Designing a nanobody against a Methylosinus phosphopantetheine-binding protein

Target sequence: MADDPQEKAKLVEEIIEVIAAEGMVDRTKVTPDATIESLDLKSVDIVMILTALEEKFNVYIPMDGSLQDAKTVEALIGAIAEYVMKEREKQ

Starting nanobody: QVQLQESGGGLVQAGGSLRLSCAASRSLDNVYRVNWYRQPPGMQRELVATIRGTGWIHYADSVKGRFTISRDRARNTVYLQMNSLKPEDTGVYYCNAIAVNVEEDSLDFYWGQGTQVTVSS

Modelled complex:
């Protein structure tokens, strides 16, 4: 399936908003180079963020795949966006 | 700290049913997820079903409509009801729980030792 850049960009924005809301983080600090550590996100925050994302998009987000390898927020968001887009293609 | 023990596996004919149990040594009420995984012969472990503390449930596509995950909080037990079994459902089934460790700021992963399910033609 061909990628839809506009769909991915909108999805990325939605993911950022969830991270900021659930992680109680200033949205302006959610930059491509930000990390879990630089945003002071604890394991509880990560679990709450993932829970909100799974419910919002009705998808399963595995914790033992590309998500574990992400070092930056950009990489993390990219991995999440891929899971969401892949699930949408099954329809 | 948490011990998980699977039971209910066995040999069954295709089209048959089994109910797996995952009994925990302590309450599972505060865990993020309880999962069932399976490992088919010669293959990597794969997710079968997930139930979150909130009650949200997810199934792998290959088992949707045939398997049902549920939880009995009074018995600290999670079940996997497996209906319409197929030979490709053969494998060792593992229970896994993921909990947040607030003190260590980490995730704790707990695994059972597994129960064998064999589905014959």
């Amino acid at each position: 399936m061909a990628d839809d850049p506009q769909e991915k960009a909108k999805l990325v924005e939605e993911i950022i908003e969830v991270i900021a809301a659930e992680g109680m983080v200033d949205r302006t600090k959610v930059t491509p180079d930000a990390t879990i550590e630089s945003l002071d996100l604890k394991s509880v925050d990560i679990v709450m963020i993932l829970t909100a994302l799974e419910e919002k998009f009705n998808v399963y987000i595995p914790m033992d795949g590309s998500l574990q390898d992400a070092k930056t927020v950009e990489a993390l968001i990219g991995a999440i966006a891929e899971y969401v887009m892949k699930e949408r293609e099954k329809q | 700290q948490v011990q998980l023990q699977e039971s209910g596996g066995g040999l069954v004919q295709a089209g048959g049913s089994l109910r797996l149990s995952c009994a925990a040594s302590r309450s599972l009420d505060n865990v993020y997820r309880v999962n069932w995984y399976r490992q088919p012969p010669g293959m990597q472990r794969e997710l079968v079903a997930t139930i979150r503390g909130t009650g949200w449930i997810h199934y792998a596509d290959s088992v949707k409509g045939r398997f049902t995950i549920s939880r009995d909080r009074a018995r600290n037990t999670v079940y996997l009801q497996m209906n319409s079994l197929k030979p490709e459902d053969t494998g060792v089934y593992y229970c896994n729980a993921i909990a947040v460790n607030v003190e260590e700021d980490s995730l704790d992963f707990y695994w059972g030792q597994g129960t064998q399910v064999t589905v014959s033609s």

The site on the target runs from Lys42 along a helix bearing Ser43, Val47, Thr51, Glu54 and Glu55, into a loop containing Tyr60 and Met63. Residues are numbered sequentially along each chain, not by an antibody scheme. All structures and outcomes here are computed, and none has been measured. Each round changes the nanobody and compares it with the parent sequence, the best design up to that point.

Round 1. The nanobody's His58, in CDR2, rests against target Tyr60. What does H58V do?

Prediction: Computed binding goes down, and the parent stays. The variant has no reliable pose, so the loss of ring-to-ring packing is only a possible cause.

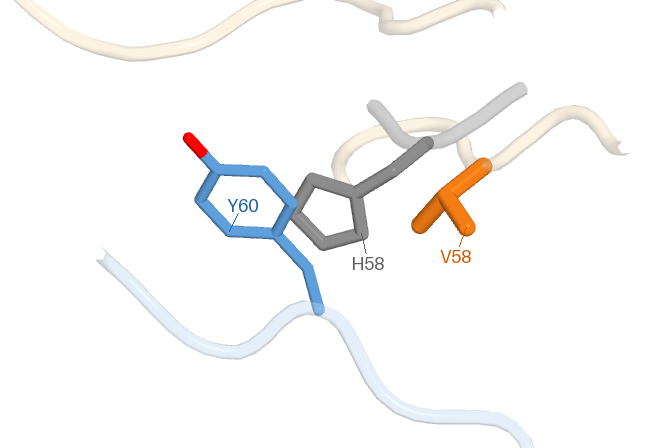
H58V beside target Tyr60, with the old side chain gray, the new one orange and target residues blue. Only one of the repeated predictions is pictured each time, with dashes for its possible hydrogen bonds; a bond that most other predictions lack is treated as absent in the text.

Round 2. Asp105, in CDR3, lies against target Lys42 and hydrogen-bonds with the side chain and backbone of Ser43. How does D105T fare?

Prediction: It is a far poorer predicted binder and is dropped. Its placement is uncertain, but aspartate may suit this spot because a negative charge complements both a lysine and the start of a helix.

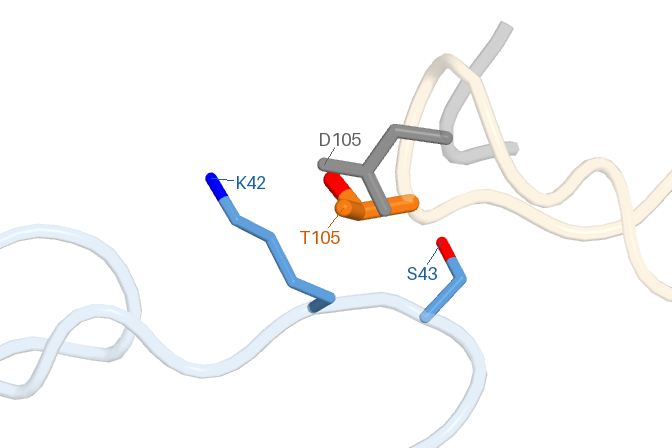
D105T, laid onto the parent's pose, with target Lys42 and Ser43.

Round 3. Trp56, in CDR2, only grazes target Glu54, Asn58 and Val59. What follows from W56V?

Prediction: The change is computed to be unfavorable and is not kept. No dependable pose emerges, and such light contacts do not readily explain the loss.

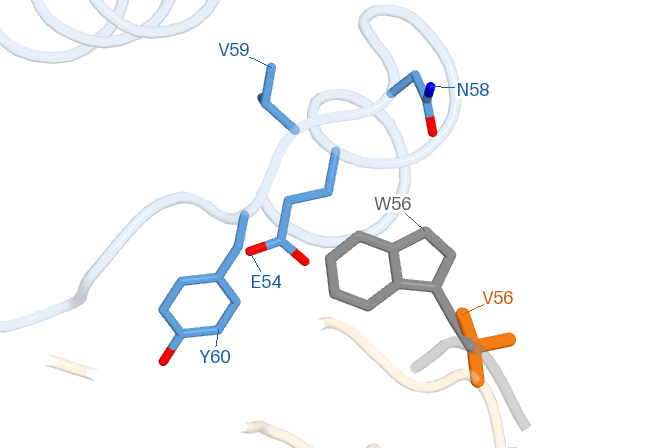
W56V with target Glu54, Asn58, Val59 and Tyr60.

Round 4. Val102, in CDR3, has no lasting contact with the target. Does V102I make a difference?

Prediction: Computed binding is about the same, so the parent stands. Isoleucine finds no steady partner either.

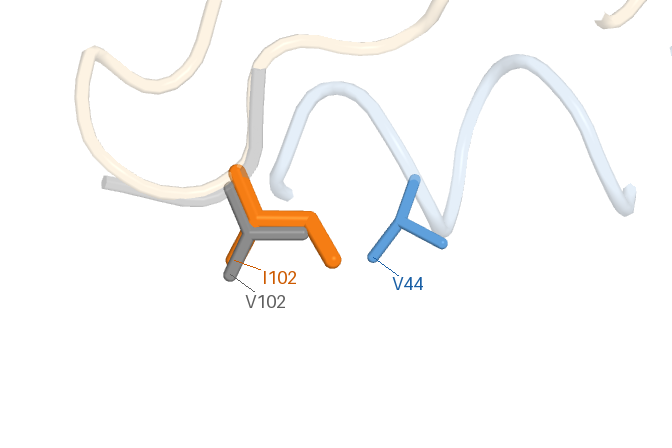
V102I with target Val44.

Round 5. Leu107, in CDR3, touches target Met63. What is the effect of L107F?

Prediction: Computed binding goes up sharply, and L107F enters the parent sequence. Phenylalanine reaches target Ser43, Ile46 and Val47 as well as Met63. The ring probably covers this largely nonpolar patch more fully, outweighing the loss of some hydrogen bonding between the nanobody's Asp105 and Ser43.

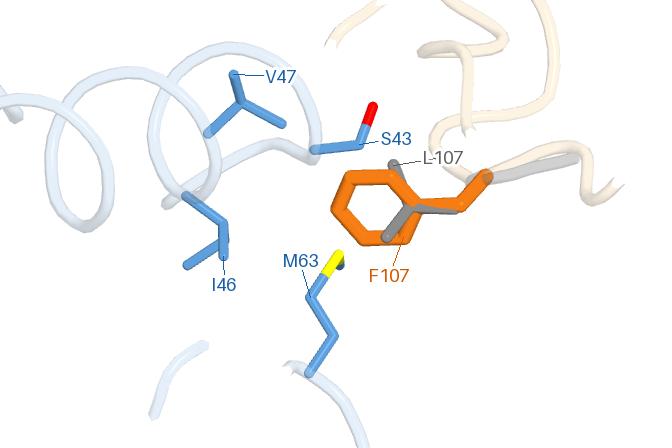
L107F with target Ser43, Ile46, Val47 and Met63.

Round 6. Thr50, in CDR2, sits against target Tyr60. What happens with T50S?

Prediction: The change is predicted to stabilize the complex and is carried forward. Serine still touches Tyr60, and the nanobody's Arg33 now packs there too. Removing a methyl group may give the neighboring side chains room to settle.

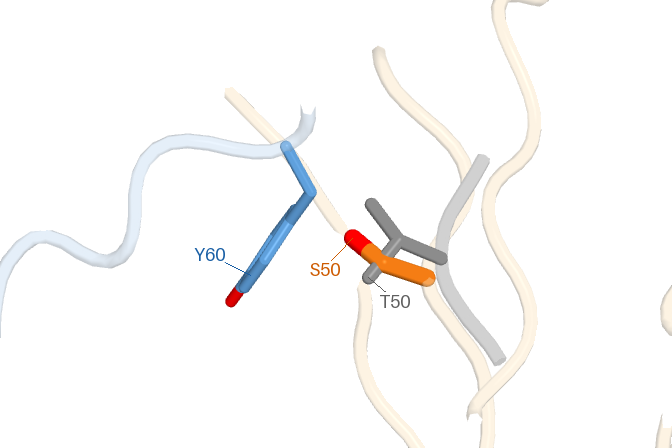
T50S with target Tyr60.

Round 7. In the current parent, Arg52 of CDR2 contacts target Thr51 and Glu55 and forms salt bridges with Glu54 and Glu55. How does R52L compare?

Prediction: It is a better predicted binder and becomes the parent, now carrying L107F+T50S+R52L. Leucine keeps only the Thr51 contact, but the nanobody's Thr54 gains a hydrogen bond to Glu55, while Trp56 packs against Glu55 and hydrogen-bonds to target Asn58. Exposed salt bridges often contribute little, and the shorter side chain may let CDR2 fit more closely.

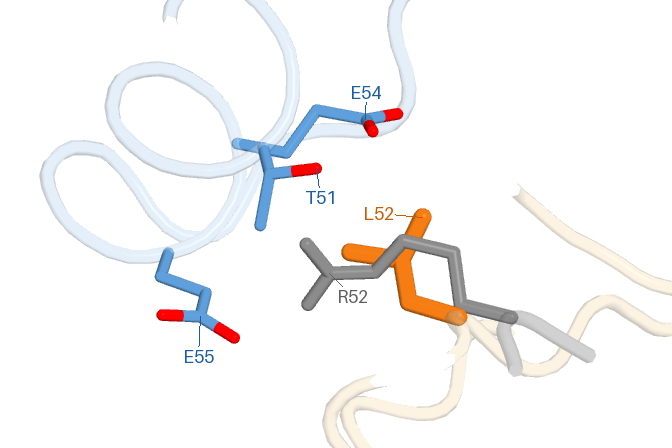
R52L with target Thr51, Glu54 and Glu55.

Round 8. His58 still rests on target Tyr60. What does H58V do in this parent?

Prediction: Computed binding goes down, and histidine stays. Valine hardly reaches Tyr60, and the nanobody's Trp56 loses contacts with target Glu54, Asn58 and Val59. The nanobody's Tyr37 gains a hydrogen bond to Tyr60, but its Asp61 comes near the like-charged target Glu87. The histidine ring seems to help seat CDR2.

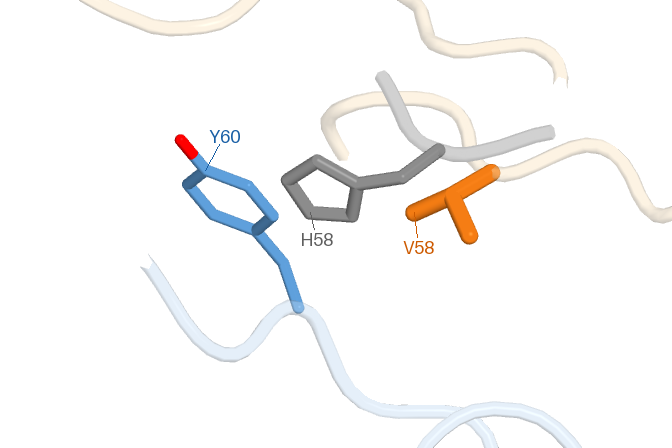
H58V in the updated parent, with target Tyr60.

Round 9. Tyr32, in CDR1, lies across target Val47, Leu50 and Met63 and hydrogen-bonds to Glu54. What comes of Y32A?

Prediction: The change is computed to be strongly unfavorable and is discarded. Alanine touches only Val47. The nanobody's Arg33 shifts from Tyr60 toward Met63 and the Ile61 backbone, and Ile98 also meets Met63, apparently without making up for the tyrosine.

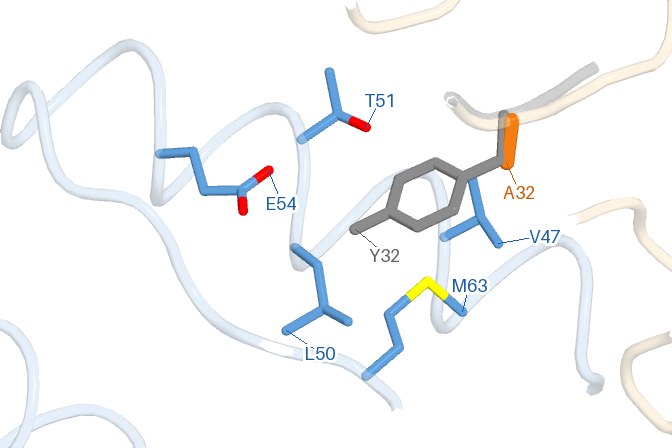
Y32A with target Val47, Leu50, Thr51, Glu54 and Met63.

Round 10. Phe107 covers target Ser43, Ile46, Val47 and Met63. Where does F107Y lead?

Prediction: Computed binding holds about level, and phenylalanine is retained. Tyrosine keeps these contacts except Ile46, and its hydroxyl brings no evident benefit.

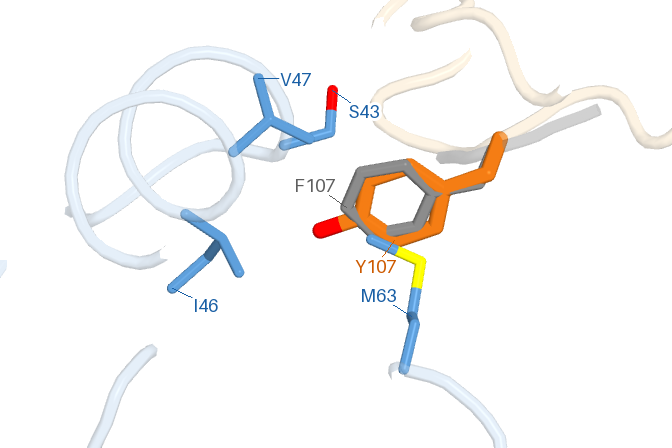
F107Y with target Ser43, Ile46, Val47 and Met63.

Round 11. Tyr32 spans target Val47, Leu50, Met63 and Glu54. How does Y32V fare?

Prediction: It is a much poorer predicted binder and is set aside. Like alanine, valine reaches only Val47, and Arg33 shifts in the same way. Nonpolar character alone seems insufficient without tyrosine's reach and hydroxyl.

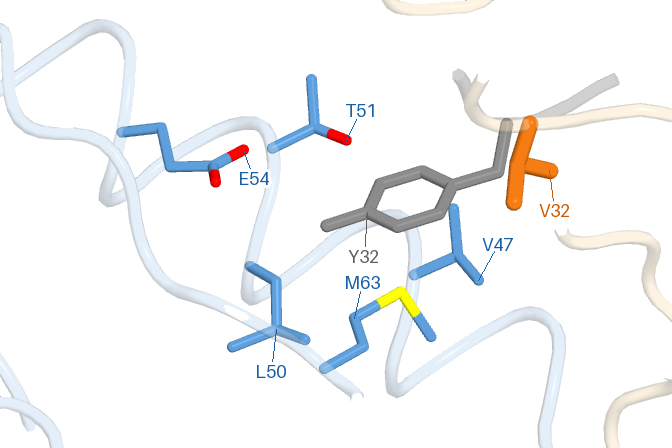
Y32V with target Val47, Leu50, Thr51, Glu54 and Met63.

Round 12. Arg33, in CDR1, forms a salt bridge with target Glu54 and leans on Tyr60. What does R33I do?

Prediction: Computed binding falls steeply, so arginine stays. Isoleucine still touches Tyr60 but cannot pair with Glu54, and the salt bridge from the nanobody's Asp61 to target Lys90 also disappears. The nanobody's Tyr32 and Leu52 now pack against Glu54, probably covering a charge that has no counterpart.

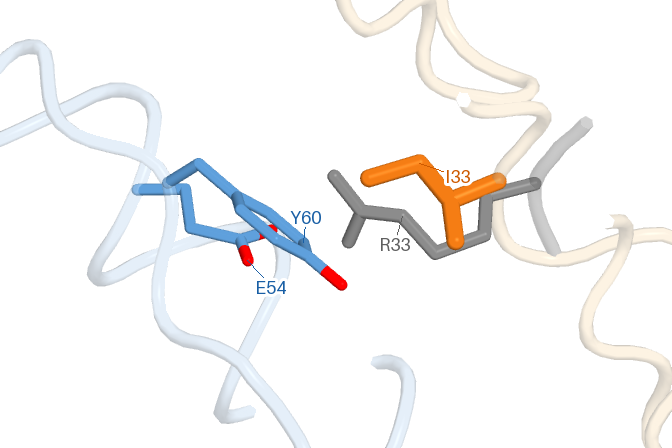
R33I with target Glu54 and Tyr60.

Round 13. Phe107 lies on target Ser43, Ile46, Val47 and Met63. What is the effect of F107H?

Prediction: Computed binding is essentially unchanged, and the parent stands. Histidine gives up Val47 but keeps the rest and hydrogen-bonds to the Ser43 backbone, while the nanobody's Phe109 meets target Asp64. With all three rings performing alike, flat shape may matter more here than polarity.

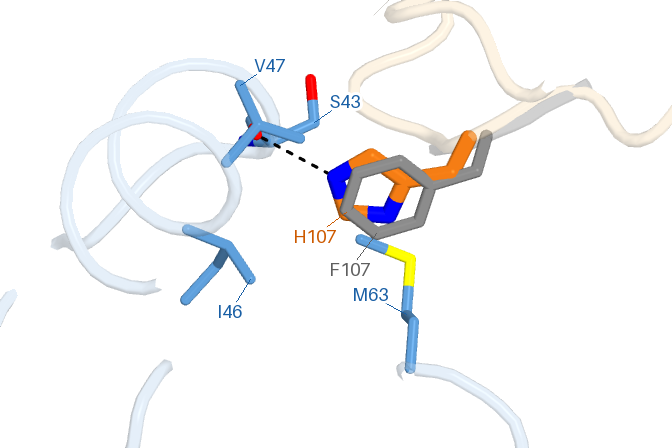
F107H with target Ser43, Ile46, Val47 and Met63.

Round 14. Asp105 now touches target Lys42 and hydrogen-bonds to the Ser43 backbone. What happens with D105Y?

Prediction: The change is predicted to destabilize the complex and is not adopted. Tyrosine hydrogen-bonds to target Asp40 and packs against Leu41 and Lys42, while the backbone of the nanobody's Glu104 takes up hydrogen bonding with Ser43. As with threonine, the missing negative charge may be the cost.

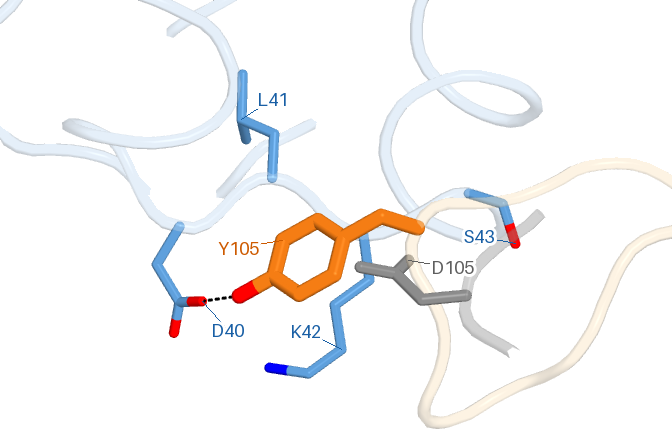
D105Y with target Asp40, Leu41, Lys42 and Ser43.

Round 15. Ser106, in CDR3, hydrogen-bonds to target Ser43 through its own backbone. Does S106D make a difference?

Prediction: The change is computed to be roughly neutral, and serine stays. Aspartate makes the same bond, which does not require a particular side chain.

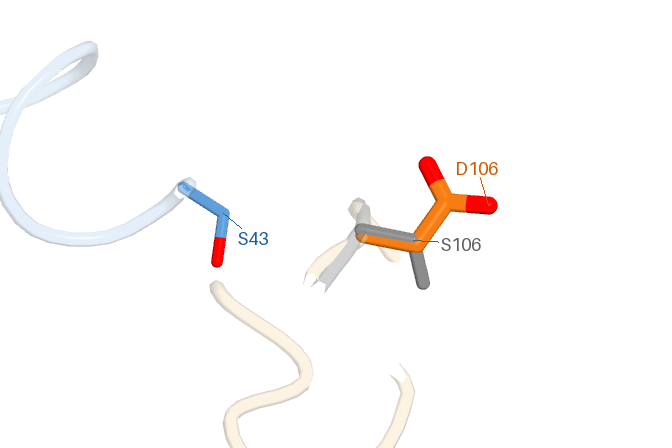
S106D with target Ser43.

Round 16. Arg33 pairs with target Glu54 and contacts Tyr60. How does R33L compare?

Prediction: It is a far poorer predicted binder and is dropped. The model cannot place it with confidence, but the outcome matches isoleucine's and suggests that Glu54 needs its positive partner.

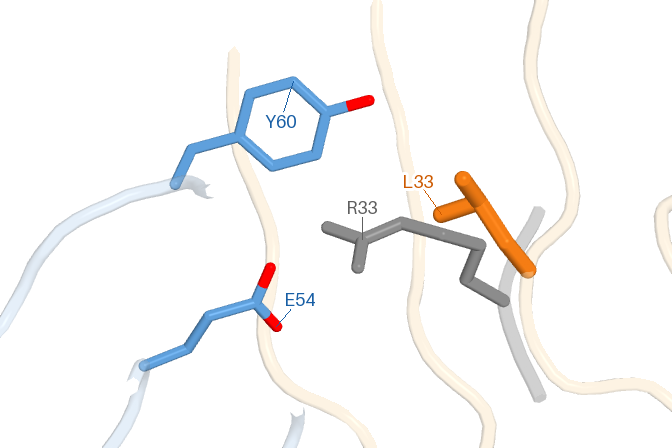
R33L with target Glu54 and Tyr60.

Round 17. Tyr32 packs against target Val47, Leu50 and Met63 and bonds to Glu54. What follows from Y32R?

Prediction: Computed binding drops sharply, and tyrosine is kept. No trustworthy pose is found. Arginine has length, but its charged end may suit the nonpolar patch poorly.

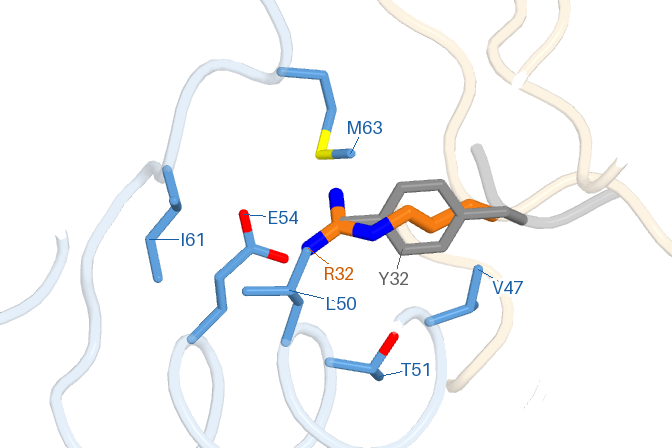
Y32R with target Val47, Leu50, Thr51, Glu54, Ile61 and Met63.

Round 18. Tyr32 links target Val47, Leu50 and Met63 with Glu54. What does Y32D do?

Prediction: The change is computed to be highly unfavorable, and the parent stays. Aspartate touches only Val47, although the nanobody's Arg33 and Ile98 pick up Met63. It probably falls short in reach, like alanine and valine, and also brings a negative charge toward Glu54.

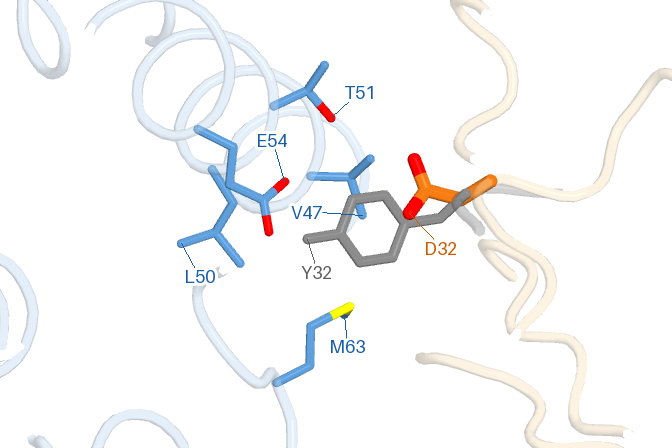
Y32D with target Val47, Leu50, Thr51, Glu54 and Met63.

The best design overall is the round 7 variant, T50S+R52L+L107F. It is a far better predicted binder than the start, and its interface is modelled with confidence.

Final nanobody: QVQLQESGGGLVQAGGSLRLSCAASRSLDNVYRVNWYRQPPGMQRELVASILGTGWIHYADSVKGRFTISRDRARNTVYLQMNSLKPEDTGVYYCNAIAVNVEEDSFDFYWGQGTQVTVSS

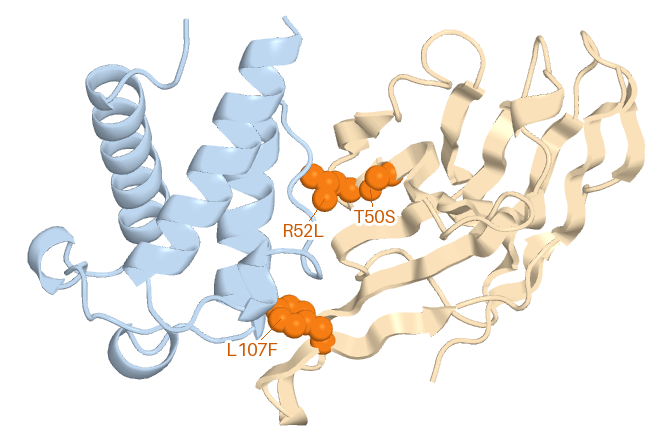
The final complex, with the target pale blue, the nanobody pale orange and side chains that differ from the start as orange spheres.

The predictions favor rings over the target's nonpolar patch of Ile46, Val47, Leu50 and Met63. Nanobody position 107 accepts phenylalanine, tyrosine or histidine. Position 32 favors tyrosine, which also reaches Glu54, and every small or charged replacement tried there carries a large predicted cost.

Target Glu54 appears to want the charge of Arg33, whereas position 52 does better with leucine against Thr51 than with another arginine. Around the target's Tyr60 loop, the predictions favor a small serine at nanobody position 50 and the rings of Trp56 and His58. Near target Lys42 and Ser43 they favor Asp105, while positions 102 and 106 tolerate the changes tried. The moves to avoid are shrinking the interface rings, making position 33 nonpolar and removing the acid at 105.